# A Minibinder Against an NTF2-Family Protein from Sphingobium

The target is a nuclear transport factor 2 family protein from Sphingobium, and the sequence shown may be one domain of it. Proteins of this family typically share a compact fold in which a curved sheet packs against helices.

Target sequence: MSREESAVEAIRNLKGRYFRVIDTKCFDELHDMLTEDAYFDLDDIVDRGPDGSILAPAQLAELFPGNQPAVVRGRADMVAFITAALSPVISIHHGFTPEIEVEGDSAKAIWPMEDIFFERAPPHGRIRQAYGHYVDVYRREGGVWRIAGQSLSFLHQRWFGKEGQAK

The binder is a 76-residue helical minibinder.

Starting binder sequence: MDEYLRELLETAKRLFRIAQSSGNPNERAILFLIDHLAGIAEVLLDRIGDDDEEARRIIREIIEVREEAIEWYRRR

The predicted pose of the binder on its target:
Amino acid sequence: MSREESAVEAIRNLKGRYFRVIDTKCFDELHDMLTEDAYFDLDDIVDRGPDGSILAPAQLAELFPGNQPAVVRGRADMVAFITAALSPVISIHHGFTPEIEVEGDSAKAIWPMEDIFFERAPPHGRIRQAYGHYVDVYRREGGVWRIAGQSLSFLHQRWFGKEGQAK
Amino acid sequence: MDEYLRELLETAKRLFRIAQSSGNPNERAILFLIDHLAGIAEVLLDRIGDDDEEARRIIREIIEVREEAIEWYRRR
Repeated sequence: MSREESAVEAIRNLKGRYFRVIDTKCFDELHDMLTEDAYFDLDDIVDRGPDGSILAPAQLAELFPGNQPAVVRGRADMVAFITAALSPVISIHHGFTPEIEVEGDSAKAIWPMEDIFFERAPPHGRIRQAYGHYVDVYRREGGVWRIAGQSLSFLHQRWFGKEGQAK
Repeated sequence: MDEYLRELLETAKRLFRIAQSSGNPNERAILFLIDHLAGIAEVLLDRIGDDDEEARRIIREIIEVREEAIEWYRRR
């Protein structure tokens, strides 16, 4: 197996583990999966309202009047962000066949993805579904591949009112 | 349900305090997360009974945190 093929397999395993870890709420395991300077870029999804609709320019100006990006920087802050976002729900994240490019100790990947949120308590009604892409950057440190950054974008997002019903 | 909703409210309040702290570079991402929590609360509002006044009150408080955070962000 070439170095590139080994890196591709390591990166696929890493992303799969990432999804399992966040969905099983084992958030303390994230620290070893991220570089110290890792980032989570949310800028592409903050332009949407709670119902997944694209916000009108006036609404965007009200919510985000500056040019400051919506990026969480640093491993500790990224873990805290993910923990706060996902602890309130049962979450299921799926990644699909990726596009991965490896260059030395760096790599990029595009992951088609979906996520689904349910209520934590019975009857576990559906809260939200989203579909889009992770655009990830990876770095190999001391022989170990870690997530150096991820950017999330949604093609579609849907929030549900009553269990199983669209709003 | 009430305990879950109180957890959401406390998280939203804590996030707002963090966003207001001087020199916090993540204000916009924190505001998004507050909005995310309020969105969850809005979905749950459709699923609680009209007679559950405590749950409805907590949900309104979560939504108020979002509104206060948006207003704060606009003014700064």

The target site is largely greasy, with charges around it. Phe64, Phe81, Ala84 and Ala85 offer nonpolar surface, as do Val89, Phe117, Ile127 and Trp159. Asp43, Asp47, Glu62 and Glu119 are acidic, while Arg48 and Arg120 are basic. Exposed backbone near Gln68, Arg73, Ala85 and Pro88 can also take part in hydrogen bonds.

The starting binder covers this site mainly with its second helix, from Arg28 to Arg47. Helix 1 contributes Tyr4, Glu7 and Leu8, helix 3 contributes Tyr73 and Arg74, and the loop between helices 1 and 2 contributes Pro25 and Asn26.

All structures and binding effects described here come from computation, not from experiments, and whether any of these designs truly binds is unknown.

## The loops flanking helix 2

The first candidate carries S22K, in the loop between helices 1 and 2. Predicted affinity increases, and the candidate becomes the baseline. Neither the old serine nor the new lysine holds a lasting contact with the target. The modelled changes lie elsewhere: binder Asn26 now rests on target Val72 and binder Asp35 pairs with target Arg48, while binder Arg28 loses its salt bridge to target Asp43. These mixed shifts do not show why the lysine helps.

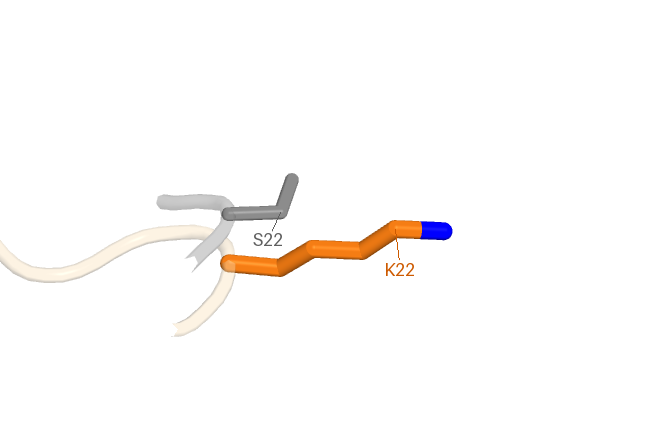
Close-up of S22K, with the old side chain in gray and the new one in orange; no target residue (blue) is close enough to be drawn. Only one of the repeated predictions is pictured each time, with dashes for its possible hydrogen bonds; the text goes by what most predictions agree on, which may be fewer bonds.

D50Y alters the loop between helices 2 and 3. Predicted affinity falls, so the baseline stays. The aspartate has no persistent target contact, and the tyrosine finds none either. The contacts therefore leave the loss unexplained.

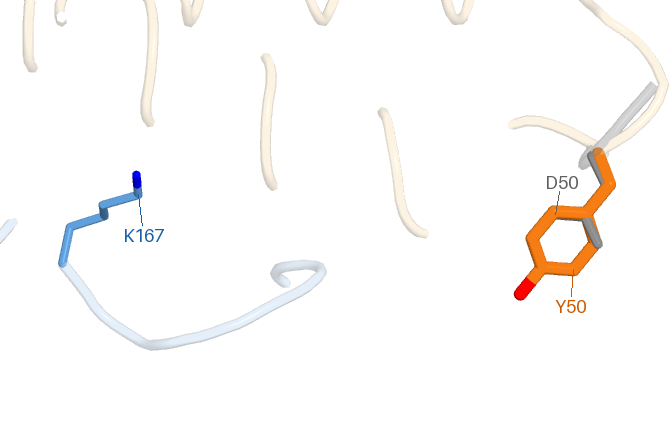
Close-up of D50Y, with target residue Lys167 drawn.

N26L + D50W changes both loops at once, and the result is a predicted loss; the baseline is kept. In the baseline, the side chain of binder Asn26 hydrogen-bonds to target Asp77 and to the backbone of target Arg73, and also touches target Val72. Leu26 keeps only the Val72 contact. Trp50, like the aspartate before it, has no stable partner on the target. A likely contributor is that leucine's nonpolar side chain cannot replace asparagine's hydrogen bonds, although the pair does not separate the two effects.

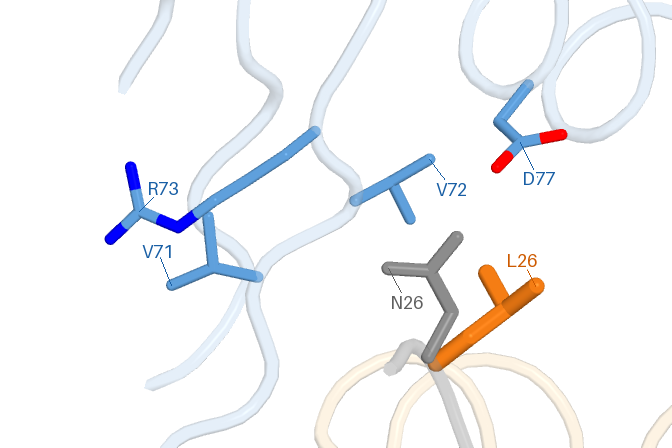
Close-up of N26L, with target residues Val71, Val72, Arg73 and Asp77 drawn.

N24E is a single mutation in the loop before helix 2. It brings a large predicted loss, and the baseline does not change. Asn24 itself has no steady contact with the target. With glutamate there, the binder's modelled placement is too uncertain to read contacts from, so the cause stays open.

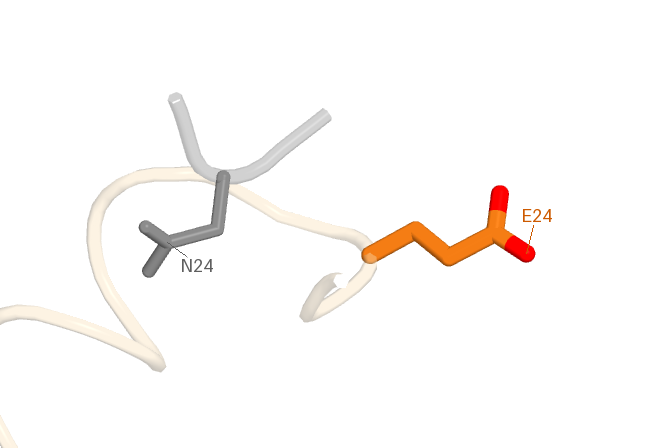
Close-up of N24E, laid onto the earlier design's pose; no target residue is close enough to be drawn.

## The faces of helix 2 and helix 1

F32L + D35W falls on helix 2. Predicted affinity decreases, and the baseline remains in place. Binder Phe32 lies against target Leu42, Ile45, Val46 and Phe81; Leu32 touches only Ile45 and Phe64. Binder Asp35 pairs with target Arg48, whereas Trp35 has just a marginal contact with target Trp159. Tryptophan has no negative charge to offer the arginine, which may be part of the cost, but the two mutations cannot be judged apart.

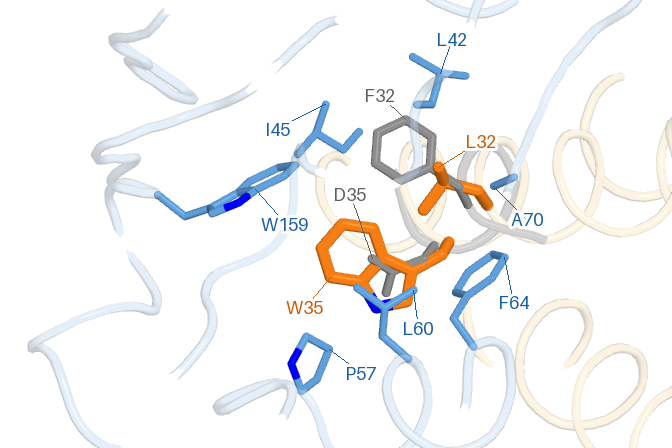
Close-up of F32L + D35W, with target residues including Leu42, Ile45, Phe64 and Trp159 drawn.

E7S + L8A alters helix 1, with a predicted loss as the outcome, and it is not carried forward. Binder Glu7 forms a salt bridge with target Arg120, and binder Leu8 covers target Pro88. Ser7 has no lasting contact, Ala8 only grazes Pro88, and neighboring Tyr4 also lets go of that proline. The uncharged serine and the small alanine probably both leave this edge less well held, though their shares are unknown.

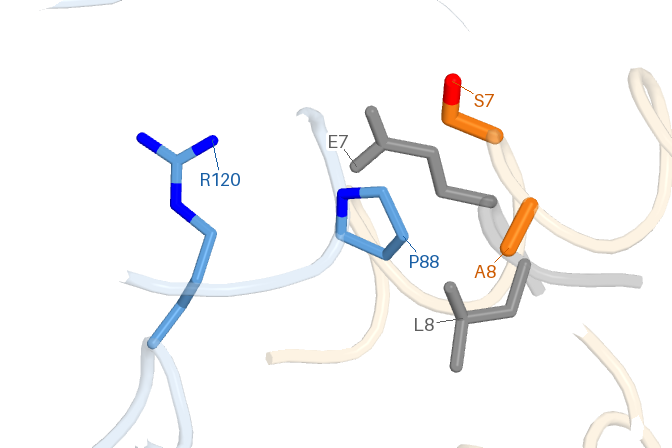
Close-up of E7S + L8A, with target residues Pro88 and Arg120 drawn.

## From the start of helix 2 to its middle

N26E + R28W spans the loop and the first turn of helix 2. Predicted affinity falls sharply, leaving the baseline as it was. Before the change, Asn26 has its hydrogen bonds to target Asp77 and the Arg73 backbone, and binder Arg28 lies across target Val46, Phe64, Gln68, Pro69 and Ala70. The altered binder has no reliable modelled placement, so the fate of these contacts is unknown. Placing a negative glutamate near negative Asp77 could plausibly contribute.

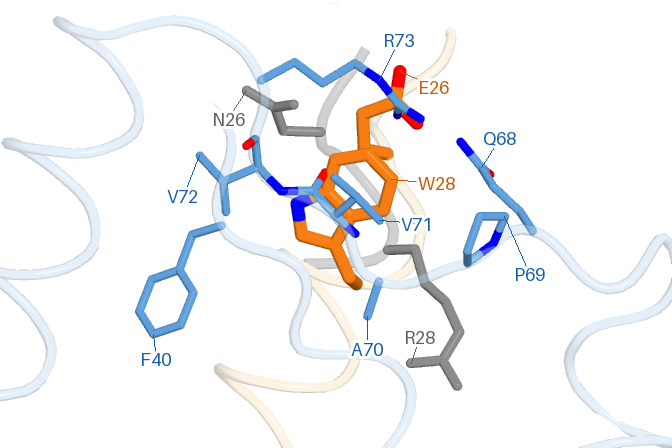
Close-up of N26E + R28W, laid onto the earlier design's pose, with target residues including Gln68, Ala70, Val72 and Arg73 drawn.

I40A sits alone in the middle of helix 2. The predicted loss is large, and the baseline holds. Binder Ile40 fills space against target Val89 and Ile127; Ala40 only skims Ile127 and Trp159. Nearby, binder His36 gives up its contacts with target Ala85. The likeliest reason is size, since alanine is too small to cover this nonpolar patch.

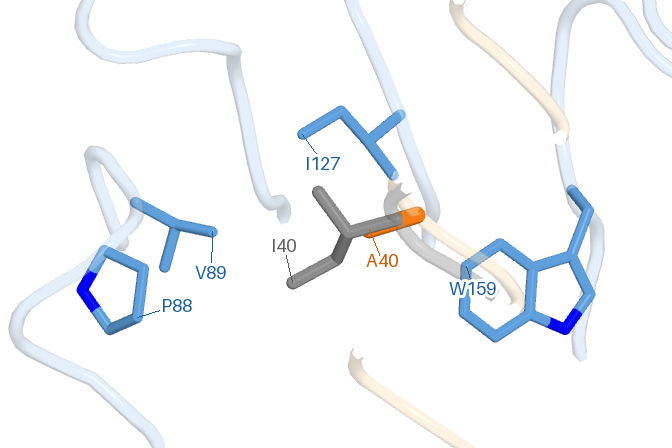
Close-up of I40A, with target residues Pro88, Val89, Ile127 and Trp159 drawn.

R28K + H36Y changes two helix 2 positions. Predicted affinity rises, and this candidate is the new baseline. Binder Lys28 makes salt bridges with target Asp43 and Asp47 and a hydrogen bond to the backbone of Gln68, while still touching Val46, Phe64 and Ala70. Tyr36 keeps the histidine's hydrogen bond to the Ala85 backbone and its contacts with Ala85 and Phe117, then adds target Trp159. A positive lysine suits the acidic pair and an aromatic tyrosine suits Trp159, but the gain belongs to the two together.

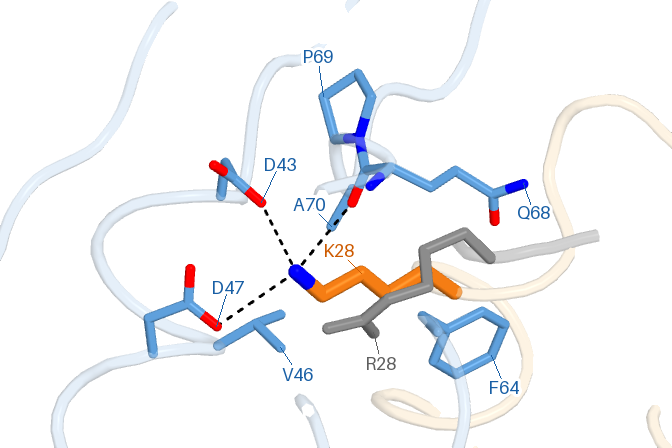
Close-up of R28K, with target residues including Asp43, Asp47, Phe64 and Gln68 drawn.

## The nonpolar face and its flanking helices

P25E + L33F pairs a loop position with one on helix 2. It produces a large predicted loss, and the baseline stands. Binder residue 25 has only a faint contact either way, with target Val71 as proline and Arg73 as glutamate. Binder Leu33 sits on target Phe81 and Ala85, and Phe33 keeps both while reaching Leu42. The added contacts give no explanation for the fall, nor do they show which mutation is responsible.

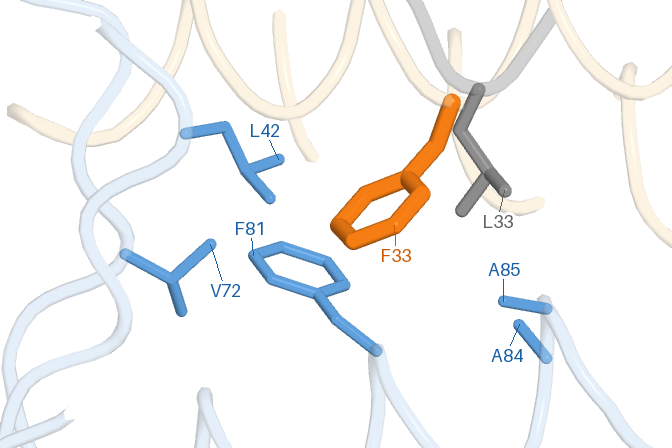
Close-up of L33F, with target residues Leu42, Val72, Phe81, Ala84 and Ala85 drawn.

L8W + R74K touches helices 1 and 3. Predicted affinity drops by a wide margin, and the mutations are set aside. Trp8 still covers target Pro88, just as Leu8 does. At the other site, binder Arg74 forms a salt bridge with target Glu62, and Lys74 has no stable contact despite its like charge. Losing that ion pair may matter, but the bulkier tryptophan could be costly too.

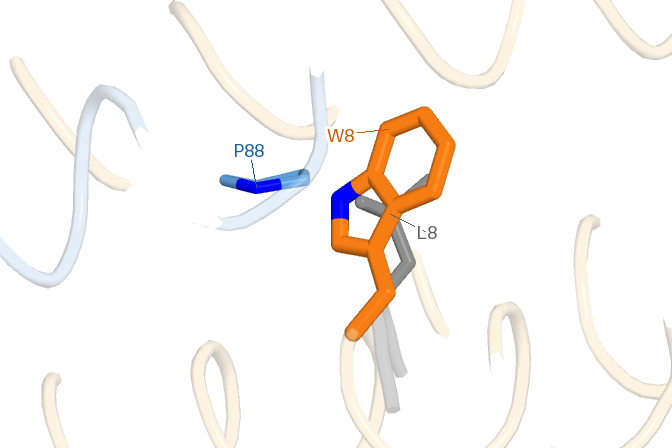
Close-up of L8W, with target residue Pro88 drawn.

L8I + F32L combines helix 1 with helix 2. A predicted gain follows, and the baseline now carries both mutations. Ile8 stays on target Pro88. Phe32 touches target Ile45 and Val46 in the previous baseline, while Leu32 meets Val46 and Leu60. Binder Tyr4 also gains a hydrogen bond to the backbone of target Arg120. Both new side chains remain nonpolar, which fits their greasy neighbors, but the contacts do not say which one helps.

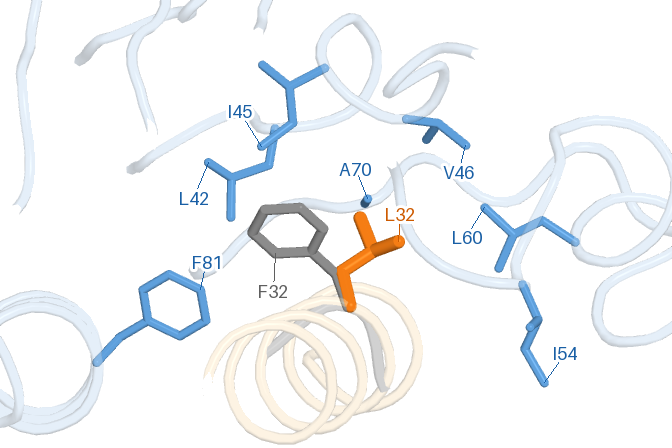
Close-up of F32L, with target residues including Ile45, Val46, Leu60 and Phe81 drawn.

## Position 35 and the first turns of helix 2

D35A + Y36W modifies adjacent helix 2 residues. The prediction is a loss in affinity, so the baseline is retained. Binder Asp35 pairs with target Arg48 and touches Leu55; Ala35 has only slight contact with Leu60 and Leu63. Trp36 preserves the tyrosine's contacts and adds target Arg128. Alanine's small side chain leaves little at position 35, a possible reason for the fall, though Y36W may share in it.

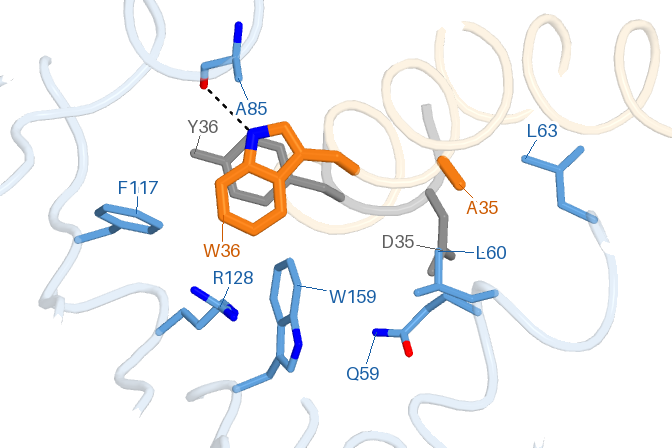
Close-up of D35A + Y36W, with target residues including Leu60, Leu63, Arg128 and Trp159 drawn.

D35T tests position 35 alone. Predicted affinity is essentially unchanged, and the baseline is not replaced. The salt bridge to target Arg48 and the Leu55 contact disappear, while Thr35 rests against target Ile54. That new contact may offset the lost charge pairing, so the salt bridge does not look indispensable.

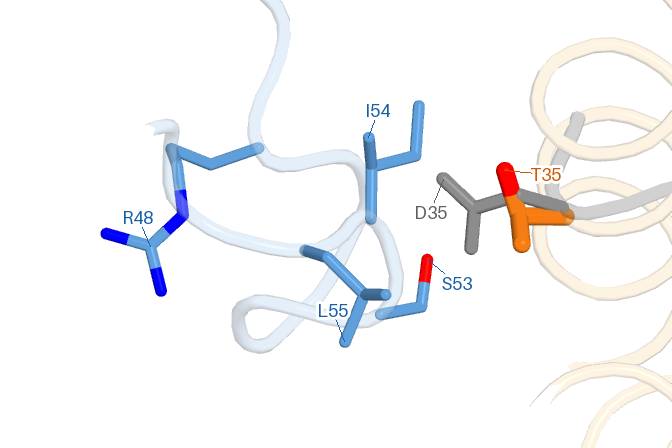
Close-up of D35T, with target residues Arg48, Ser53, Ile54 and Leu55 drawn.

E27K + A29G lies at the start of helix 2. Predicted affinity holds about level, and the baseline continues unchanged. Binder Glu27 touches target Phe64, but Lys27 has no steady partner; Ala29 rests on target Ala70, where Gly29 has only weak contact. Binder Tyr73 gains target Pro65, and Arg74 gains a hydrogen bond to the backbone of Glu62. These gains may balance the losses.

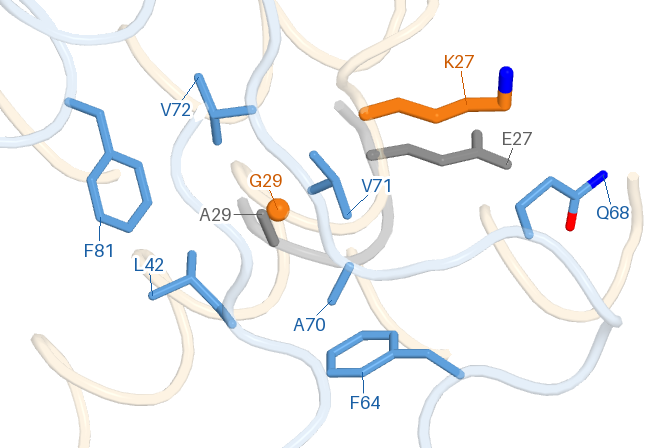
Close-up of E27K + A29G, with target residues including Phe64, Ala70, Val72 and Phe81 drawn.

## The final binder

The best design is the baseline carrying L8I, S22K, R28K, F32L and H36Y. Its predicted affinity is far above that of the starting binder, and its modelled interface is confident.

Final binder sequence: MDEYLREILETAKRLFRIAQSKGNPNEKAILLLIDYLAGIAEVLLDRIGDDDEEARRIIREIIEVREEAIEWYRRR

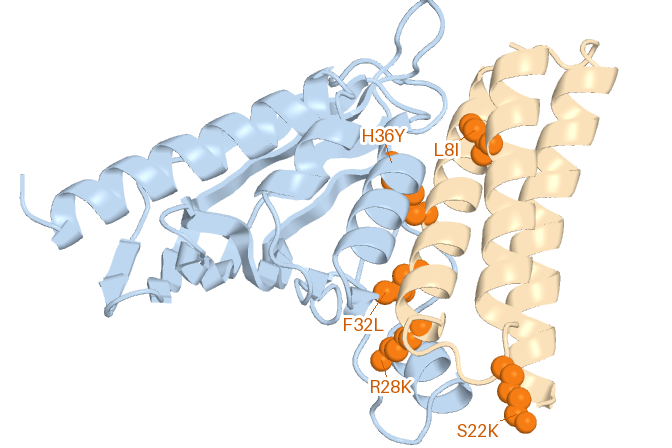
The whole final complex, with the target in pale blue, the binder in pale orange and the side chains that differ from the start as orange spheres.

## What this target wants from a binder

The predictions favor a nonpolar stripe along helix 2. Ile40 has the clearest support, because shortening it alone is costly. Leu32 and Leu33 suit the surface around target Val46, Leu60, Phe81 and Ala85, although their alternatives were tried only in pairs. Tyr36 combines an aromatic face for Phe117 and Trp159 with a hydrogen bond to the Ala85 backbone.

Polar and charged groups appear to matter at the edges. Lys28 fits acidic Asp43, Asn26 fits Asp77 and the Arg73 backbone, Glu7 fits Arg120, and Arg74 fits Glu62. Each of these rests on paired mutations, so the individual contributions remain uncertain. Position 35 accepts aspartate or threonine about equally. On helix 1, a mid-sized nonpolar residue at position 8 is favored over alanine or tryptophan, again with that doubt.

The loops call for care even where they do not touch the target. Lys22 helps by itself, whereas N24E and D50Y each hurt by themselves, for reasons the contacts do not reveal. The predictions advise against undersized residues in the nonpolar stripe, against giving up Asn26, and against assuming that a larger side chain or an extra contact means tighter binding.